# Pairing a minibinder with an HK97 gp10 family phage protein

This site on an HK97 gp10 family phage protein from Bacillota posed two chemical problems at once: a strand edge offering backbone hydrogen bonds, and beside it a largely nonpolar helical surface bordered by charged residues. All structures here were predicted, and every binding outcome came from computation, not measurement.

Target sequence: MADGFDFSEMEEFTRQLMDLAVQRMPRESKKFLRDEGNKLKKDTKAKAKQKVKKDKGIYQKSIKRGKVYKFNGNQLSIRTYSNAPHAHLIEHGHRIIGKDGSEHGFKQGEHVFEDSVREFHDKFISDVEDFVDEMLEQGLR

Starting binder: QLSILILLLLKENKKGKMAFVILIKPFEGDDEEEAEKAAEKAAKEAAEEDDEEGEVRYYYFYFFFL

Structure prediction before any mutation:
């Protein structure tokens, strides 16, 4: 018994789904990136406020979300970042060096970014799954 | 097969500036090993984006097949 399945029709159907996803992905993908960037910004600012109190909020206020941009021609991207000049010292800590070059101790880092992304991980995965499900639902309607 | 990679990267450049980078990359492959290699490549390229070599400390990704 011959199956009525036609590979030419399946290829065309696949191309139609691909075209719809590409048309929808740039706009919906930008929204997704902005929303996730804002969530990371909010969580990281809260962590910074909790952990870095001595600088009158300068580090907390330095944490920003950038604009959506294309990287390498076809990769929609966003950054959530700090340009504070002391961000790396806050993050990792530093060694205390004596006059003779010997190490006298270590100031512990606060790990603001590292803890924020680690705590965001499960939420990010859930948000990605929701985003993909929404795109498929809208495309396959 | 066409898939989508979505990456969350923690990036630190040579000047010590910290950033999360979220990117969405089209991916043409059919198994998880190829997806992981593509994600690692994208992470390395994102680390070098700012004219300085950066370190990408970890990443997360997700994909689906059409």
């Amino acid at each position: 018994m011959a199956d009525g399945f036609d590979f030419s029709e399946m290829e065309e159907f696949t191309r139609q789904l691909m075209d719809l996803a590409v048309q929808r992905m740039p706009r919906e993908s930008k929204k997704f990136l902005r929303d996730e960037g804002n969530k990371l910004k909010k969580d990281t600012k809260a962590k910074a406020k909790q952990k870095v109190k001595k600088d009158k909020g300068i580090y907390q206020k330095s944490i920003k979300r950038g604009k959506v941009y294309k990287f390498n021609g076809n990769q929609l991207s966003i950054r959530t970042y700090s340009n504070a000049p002391h961000a790396h010292l806050i993050e990792h800590g530093h060694r205390i060096i004596g006059k003779d070059g010997s190490e006298h101790g270590f100031k512990q880092g606060e790990h603001v970014f590292e803890d924020s992304v680690r705590e965001f991980h499960d939420k990010f995965i859930s948000d990605v799954e929701d985003f993909v499900d929404e795109m498929l639902e809208q495309g396959l309607r | 097969q066409l898939s989508i990679l979505i990456l969350l990267l923690l990036k630190e450049n040579k000047k010590g500036k910290m950033a999360f980078v979220i990117l969405i990359k089209p991916f043409e492959g059919d198994d998880e090993e190829e997806a992981e290699k593509a994600a690692e490549k994208a992470a390395k390229e994102a680390a070098e984006e700012d004219d300085e070599e950066g370190e990408v400390r970890y990443y997360y990704f997700y994909f689906f097949f059409l």

In the starting model, the binder's second strand paired with the target strand, its first and third strands lay against the helices, and its own helix approached target Y69, F71 and R79. Each variant was made from and compared with the parent, the best design up to that point.

## The pairing strand and its surroundings

I22Q, in the binder's second strand, scored far below the parent. Isoleucine had nestled among target L33, E36, L40, I78 and F124 while its backbone paired with I78. The variant could not be placed reliably, probably because a polar amide was costly to bury in this mostly oily pocket.

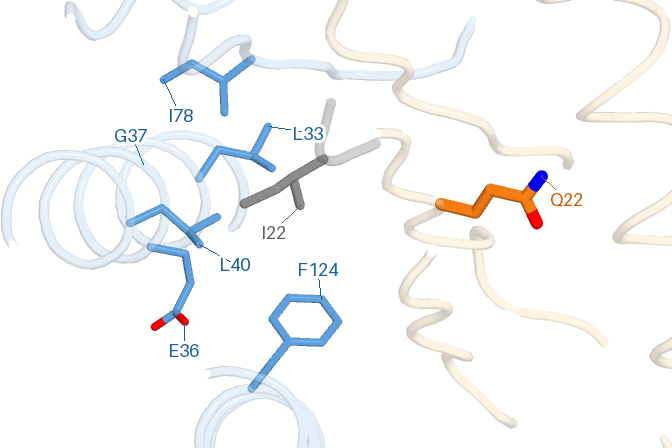
I22Q overlaid on the parent's pose, with the old side chain gray, the new one orange, and target residues including L33, I78 and F124 blue. Dashes in these pictures mark polar contacts in a single prediction; the discussion ignores those that don't recur across predictions.

G16M, earlier in that strand, was predicted to be strongly deleterious. Glycine had only grazed target A87 and H88, and with methionine no convincing complex formed. The position may have needed glycine's small size or backbone freedom.

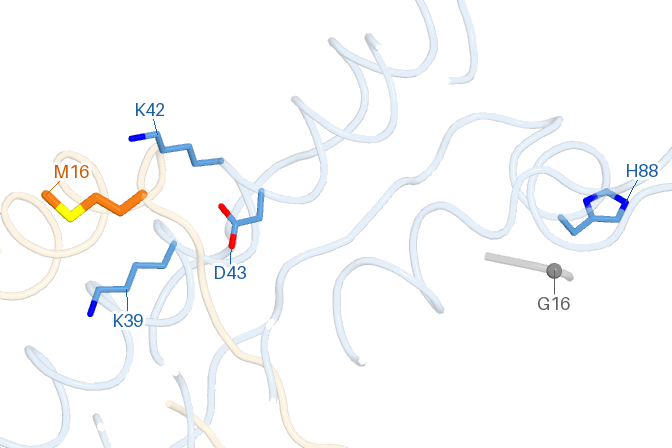
G16M overlaid on the parent's pose, with target K39, K42, D43 and H88.

With A19D, F20Y and P26I in the second strand and E45K in the helix, the modelled interaction became much weaker. The original residues had touched, respectively, target Y81, the pocket around L40 and F113, N74, and F71 and N72. The variant had no dependable pose, and no single edit could be blamed.

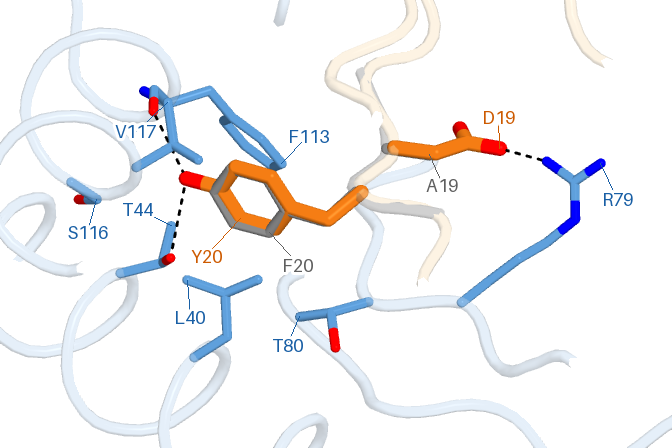
F20Y and A19D with target L40, T44, R79 and F113.

A19E was predicted to be neutral and was not kept. Glutamate preserved alanine's contact with target Y81 and added a salt bridge to R79. The cost of stripping water from the charges may have offset their attraction.

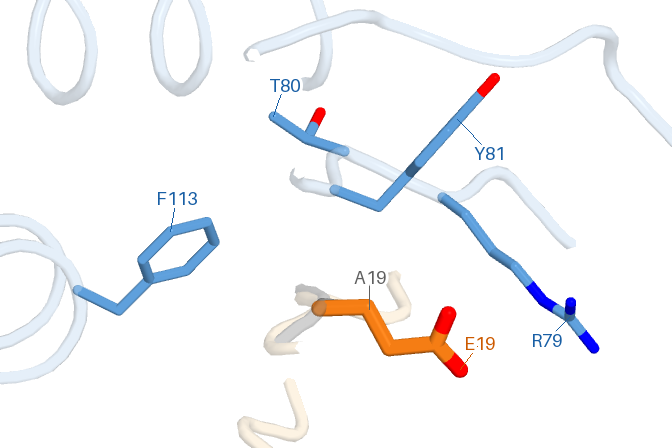
A19E with target R79, T80, Y81 and F113.

Binder M18W scored far below the parent. Methionine had rested against target E91 and F113, with a backbone hydrogen bond to S82. The variant's placement was uncertain, suggesting that a rigid indole could not fit where the flexible chain had.

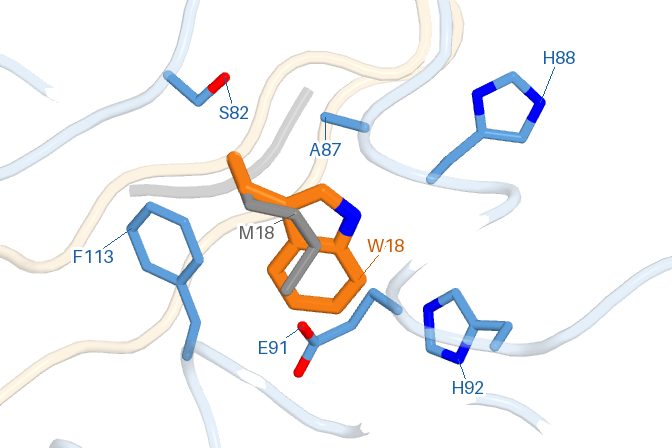
Binder M18W with target S82, E91, H92 and F113.

Together, L7F, E12L, F20H and E49K were predicted to be highly deleterious. In the first strand, binder L7 had brushed target F124 and E12 had hydrogen-bonded to H92. Binder F20 had filled a largely nonpolar pocket, and E49 had formed a salt bridge with target R79. No reliable pose remained; burying histidine and reversing a charge were both plausible causes, but neither was isolated.

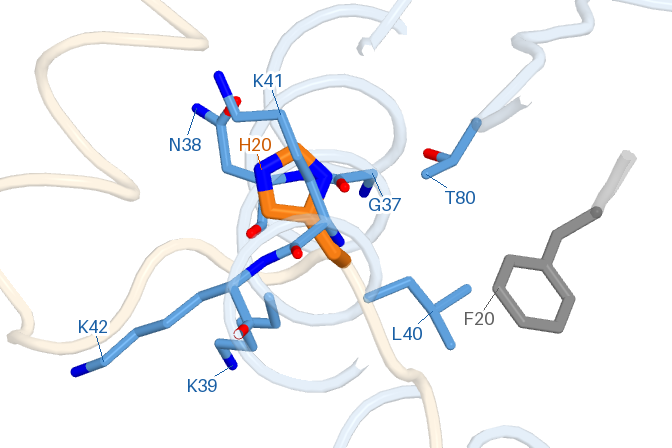
F20H overlaid on the parent's pose, with target G37, L40, K41 and T80.

F20Y alone made the modelled interaction stronger and gave a new parent. The ring kept its contacts with target L40, T44, T80, F113 and V117, and the backbone still paired with T80. Tyrosine added hydrogen bonds to T44 and the backbone of F113, which likely repaid the burial of its hydroxyl. The earlier loss in a variant containing F20Y therefore probably arose from its companion edits or their combination.

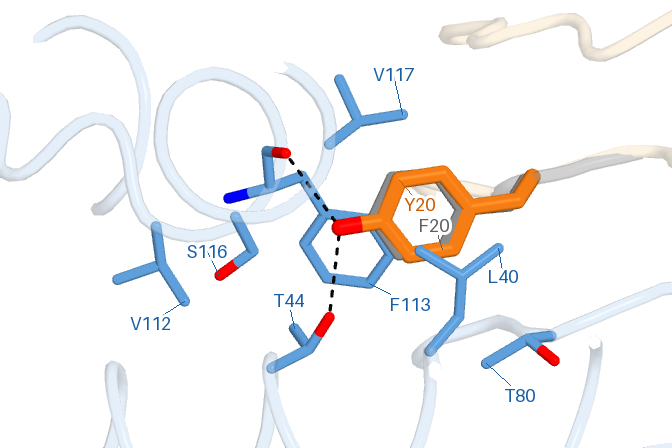
F20Y with target L40, T44, T80, F113 and V117.

A19K scored far below this parent. Alanine had lain against target Y81, whereas the lysine variant found no trustworthy placement. Since glutamate had been tolerated here and had reached target R79, repulsion from that arginine seemed likelier than size alone.

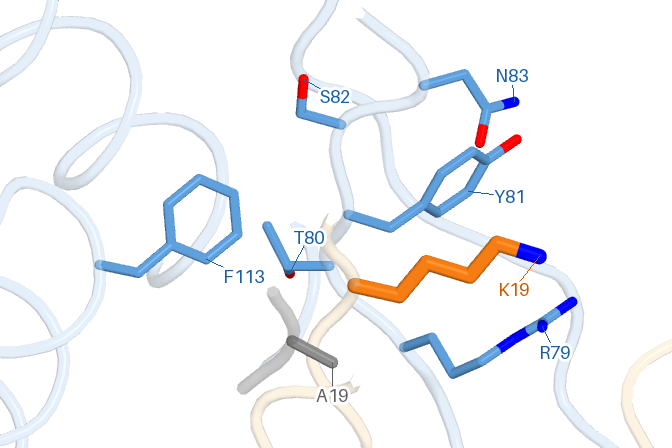
A19K with target R79, Y81 and N83.

Binder M18K greatly weakened the modelled interaction. Methionine had covered target E91 and F113, and with lysine the complex lost its defined arrangement despite that nearby acid. Taken with the tryptophan result, this suggested a preference for a flexible, uncharged side chain of moderate size.

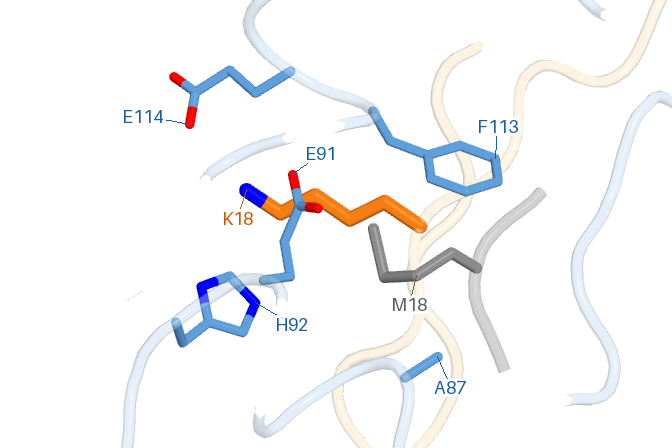
Binder M18K overlaid on the parent's pose, with target E91, F113 and E114.

## The target sheet around R79 and S77

The combination of E12T, K17Y, E49I and D50N scored far below the parent. Binder T12 lost the hydrogen bond to target H92, while Y17, in the second strand, gained one to R79 and lay against Y81 and N83. In the binder's helix and following loop, I49 and N50 gave up both salt bridges to target R79, and I49 kept F71 but lost Y69. Removing those acids may have outweighed the new contacts, although the edits were not separated.

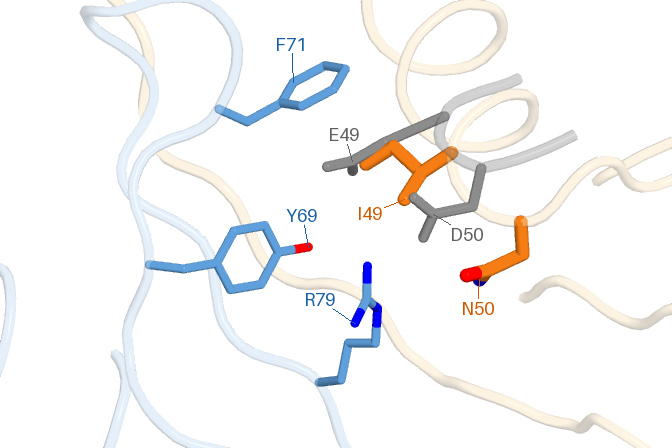
E49I and D50N with target Y69, F71 and R79.

A19G left the modelled interaction about as strong, and the parent stayed. Glycine only skimmed target T80, Y81 and F113, so alanine's firmer contact with Y81 apparently contributed little.

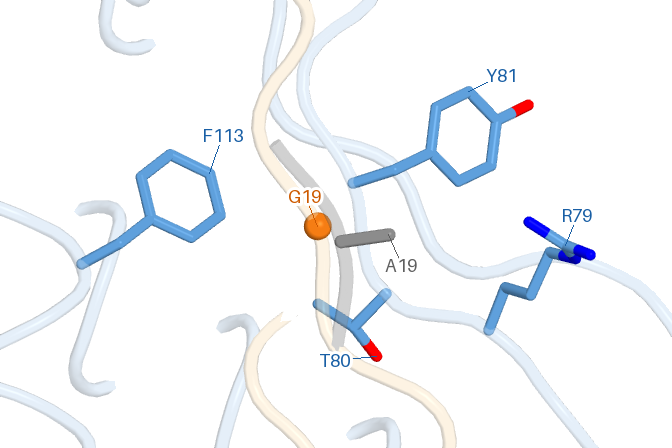
A19G with target R79, T80, Y81 and F113.

A46Y, in the binder's helix, was predicted to be neutral and was set aside. Where alanine had scarcely reached target F71, tyrosine leaned on F71 and S77 and hydrogen-bonded to Q75 and S77. Binder P26 and E45 meanwhile lost their packing against target N74 and F71, perhaps cancelling the gain.

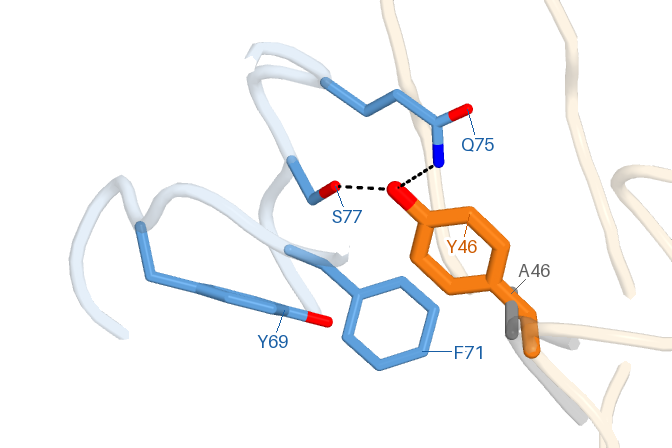
A46Y with target Y69, F71, Q75 and S77.

A19S, L23A, E28R and Y60T together scored above the parent, and all were carried forward. Along the binder's second strand, S19 still met target Y81, A23 touched Q75 as well as S77, and R28 made no consistent contact where glutamate had grazed target M18. In the third strand, T60 settled against target H121 and F124, whereas Y60 had lacked a steady partner in this parent. Binder L10 and Y58 also gained contact with target V117, although the backbone bond to target S82 was lost. Smaller side chains may have let the sheet sit closer, but no edit could be credited alone.

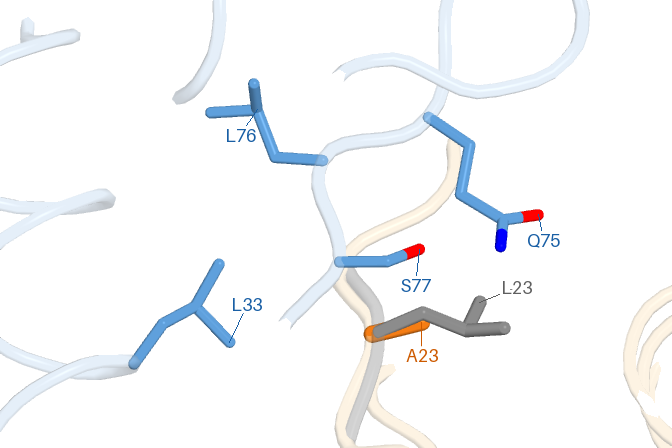
L23A with target L33, Q75, L76 and S77.

## The first strand and its neighbour

L8Y, in the binder's first strand, was predicted to be severely deleterious. Leucine had fitted against target V117 and F124, and the variant could not be positioned with confidence. Unlike the pocket holding binder Y20, this patch may have lacked room for the ring or a partner for its hydroxyl.

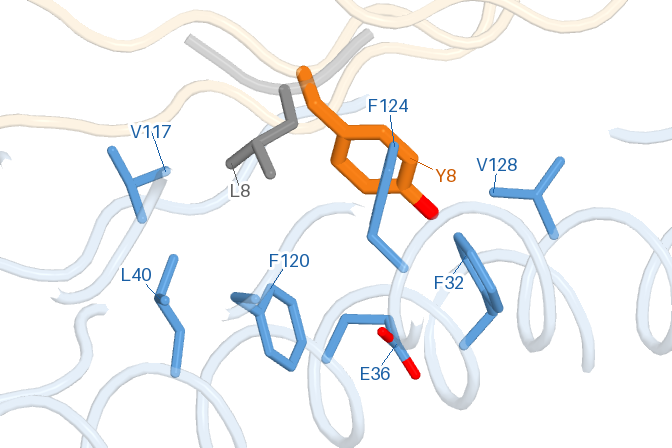
L8Y overlaid on the parent's pose, with target V117, F120 and F124.

After L2N, I4V, I6V and S19P, the modelled interaction was far weaker. In the first strand, binder L2 and I4 had made little contact, but I6 had engaged target F32, V128 and F131; next door, S19 had touched target Y81. No credible pose emerged. Valine might have left a cavity at position 6, or proline might have distorted the pairing strand, but the cause stayed unresolved.

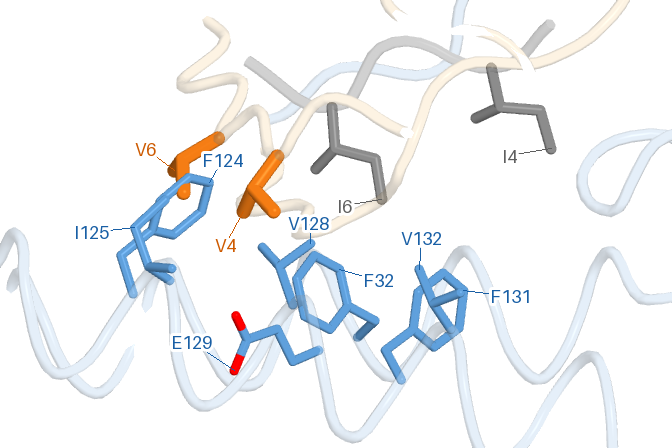
I6V and I4V overlaid on the parent's pose, with target F32, V128 and F131.

N13D, also in the first strand, was predicted to be beneficial and entered the parent. Neither asparagine nor aspartate touched the target consistently, so the contacts did not explain the gain.

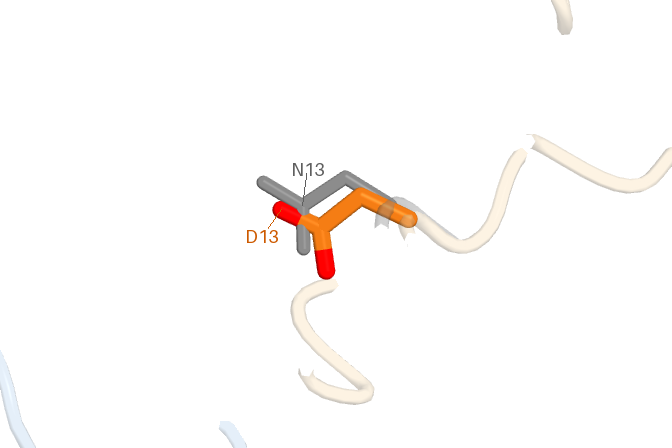
N13D, with no target residue close enough to be drawn.

Restoring the second-strand leucine with A23L scored level with the parent, so alanine stayed. Both residues met target Q75 and S77, suggesting that the smaller side chain here was not essential to the earlier improvement.

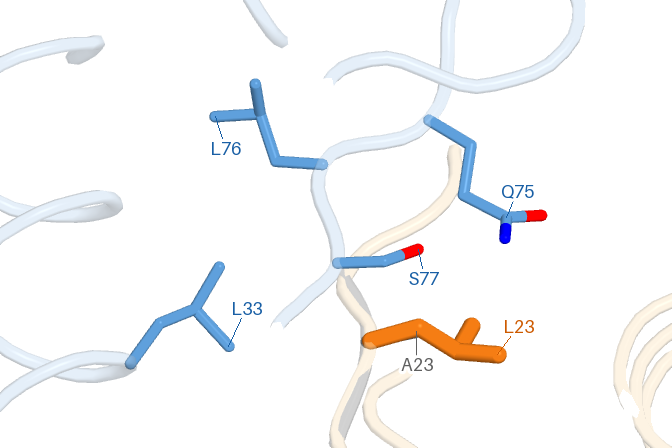
A23L with target L33, Q75, L76 and S77.

K11S, in the first strand, was predicted to be neutral and was not adopted. It removed a positive charge near target R79, which serine hardly reached, and R79 gained hydrogen bonds to binder S19 and the backbone of A46. The apparent repulsion had probably cost little.

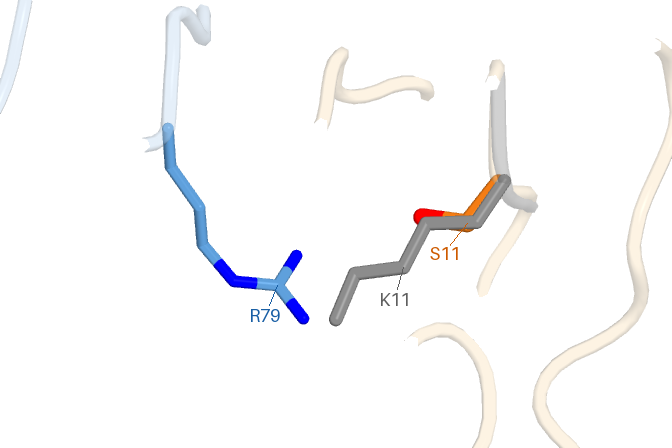
K11S with target R79.

## The whole interface

The best design carried N13D, A19S, F20Y, L23A, E28R and Y60T. It scored far above the starting binder, and its interface was predicted with confidence.

Final binder: QLSILILLLLKEDKKGKMSYVIAIKPFRGDDEEEAEKAAEKAAKEAAEEDDEEGEVRYYTFYFFFL

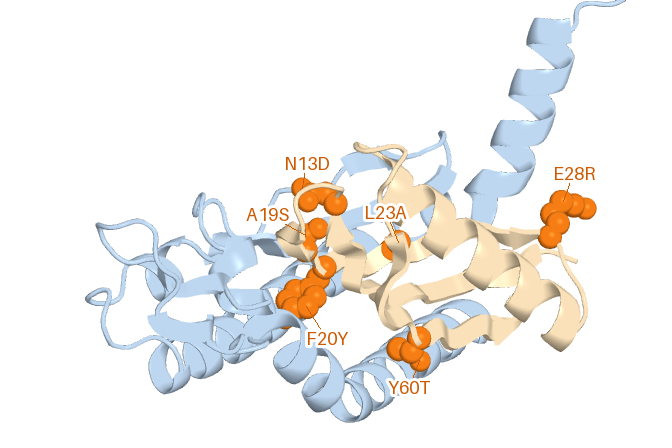
The final complex, with the target pale blue, the binder pale orange and the side chains that differ from the start as orange spheres.

The predictions favored a binder strand paired with target L76, I78 and T80, presenting nonpolar I22 and I24 to the helices and a tyrosine at 20 that both filled its pocket and hydrogen-bonded within it. They also favored leucine at binder position 8, glycine at 16, methionine at 18 and, for unclear reasons, aspartate at 13. Binder I6, L10, Y58, T60, Y62 and F64 covered more of the helical surface, though none was tested alone. Acids at binder 49 and 50, facing target R79, looked worth keeping, on the evidence of combined edits only.

Binder positions 11, 19, 23 and 46 allowed some variation, but extra polar contacts there brought no predicted gain by themselves. The models argued against a polar amide at 22, lysine at 18 or 19, and added bulk at 8, 16 or 18.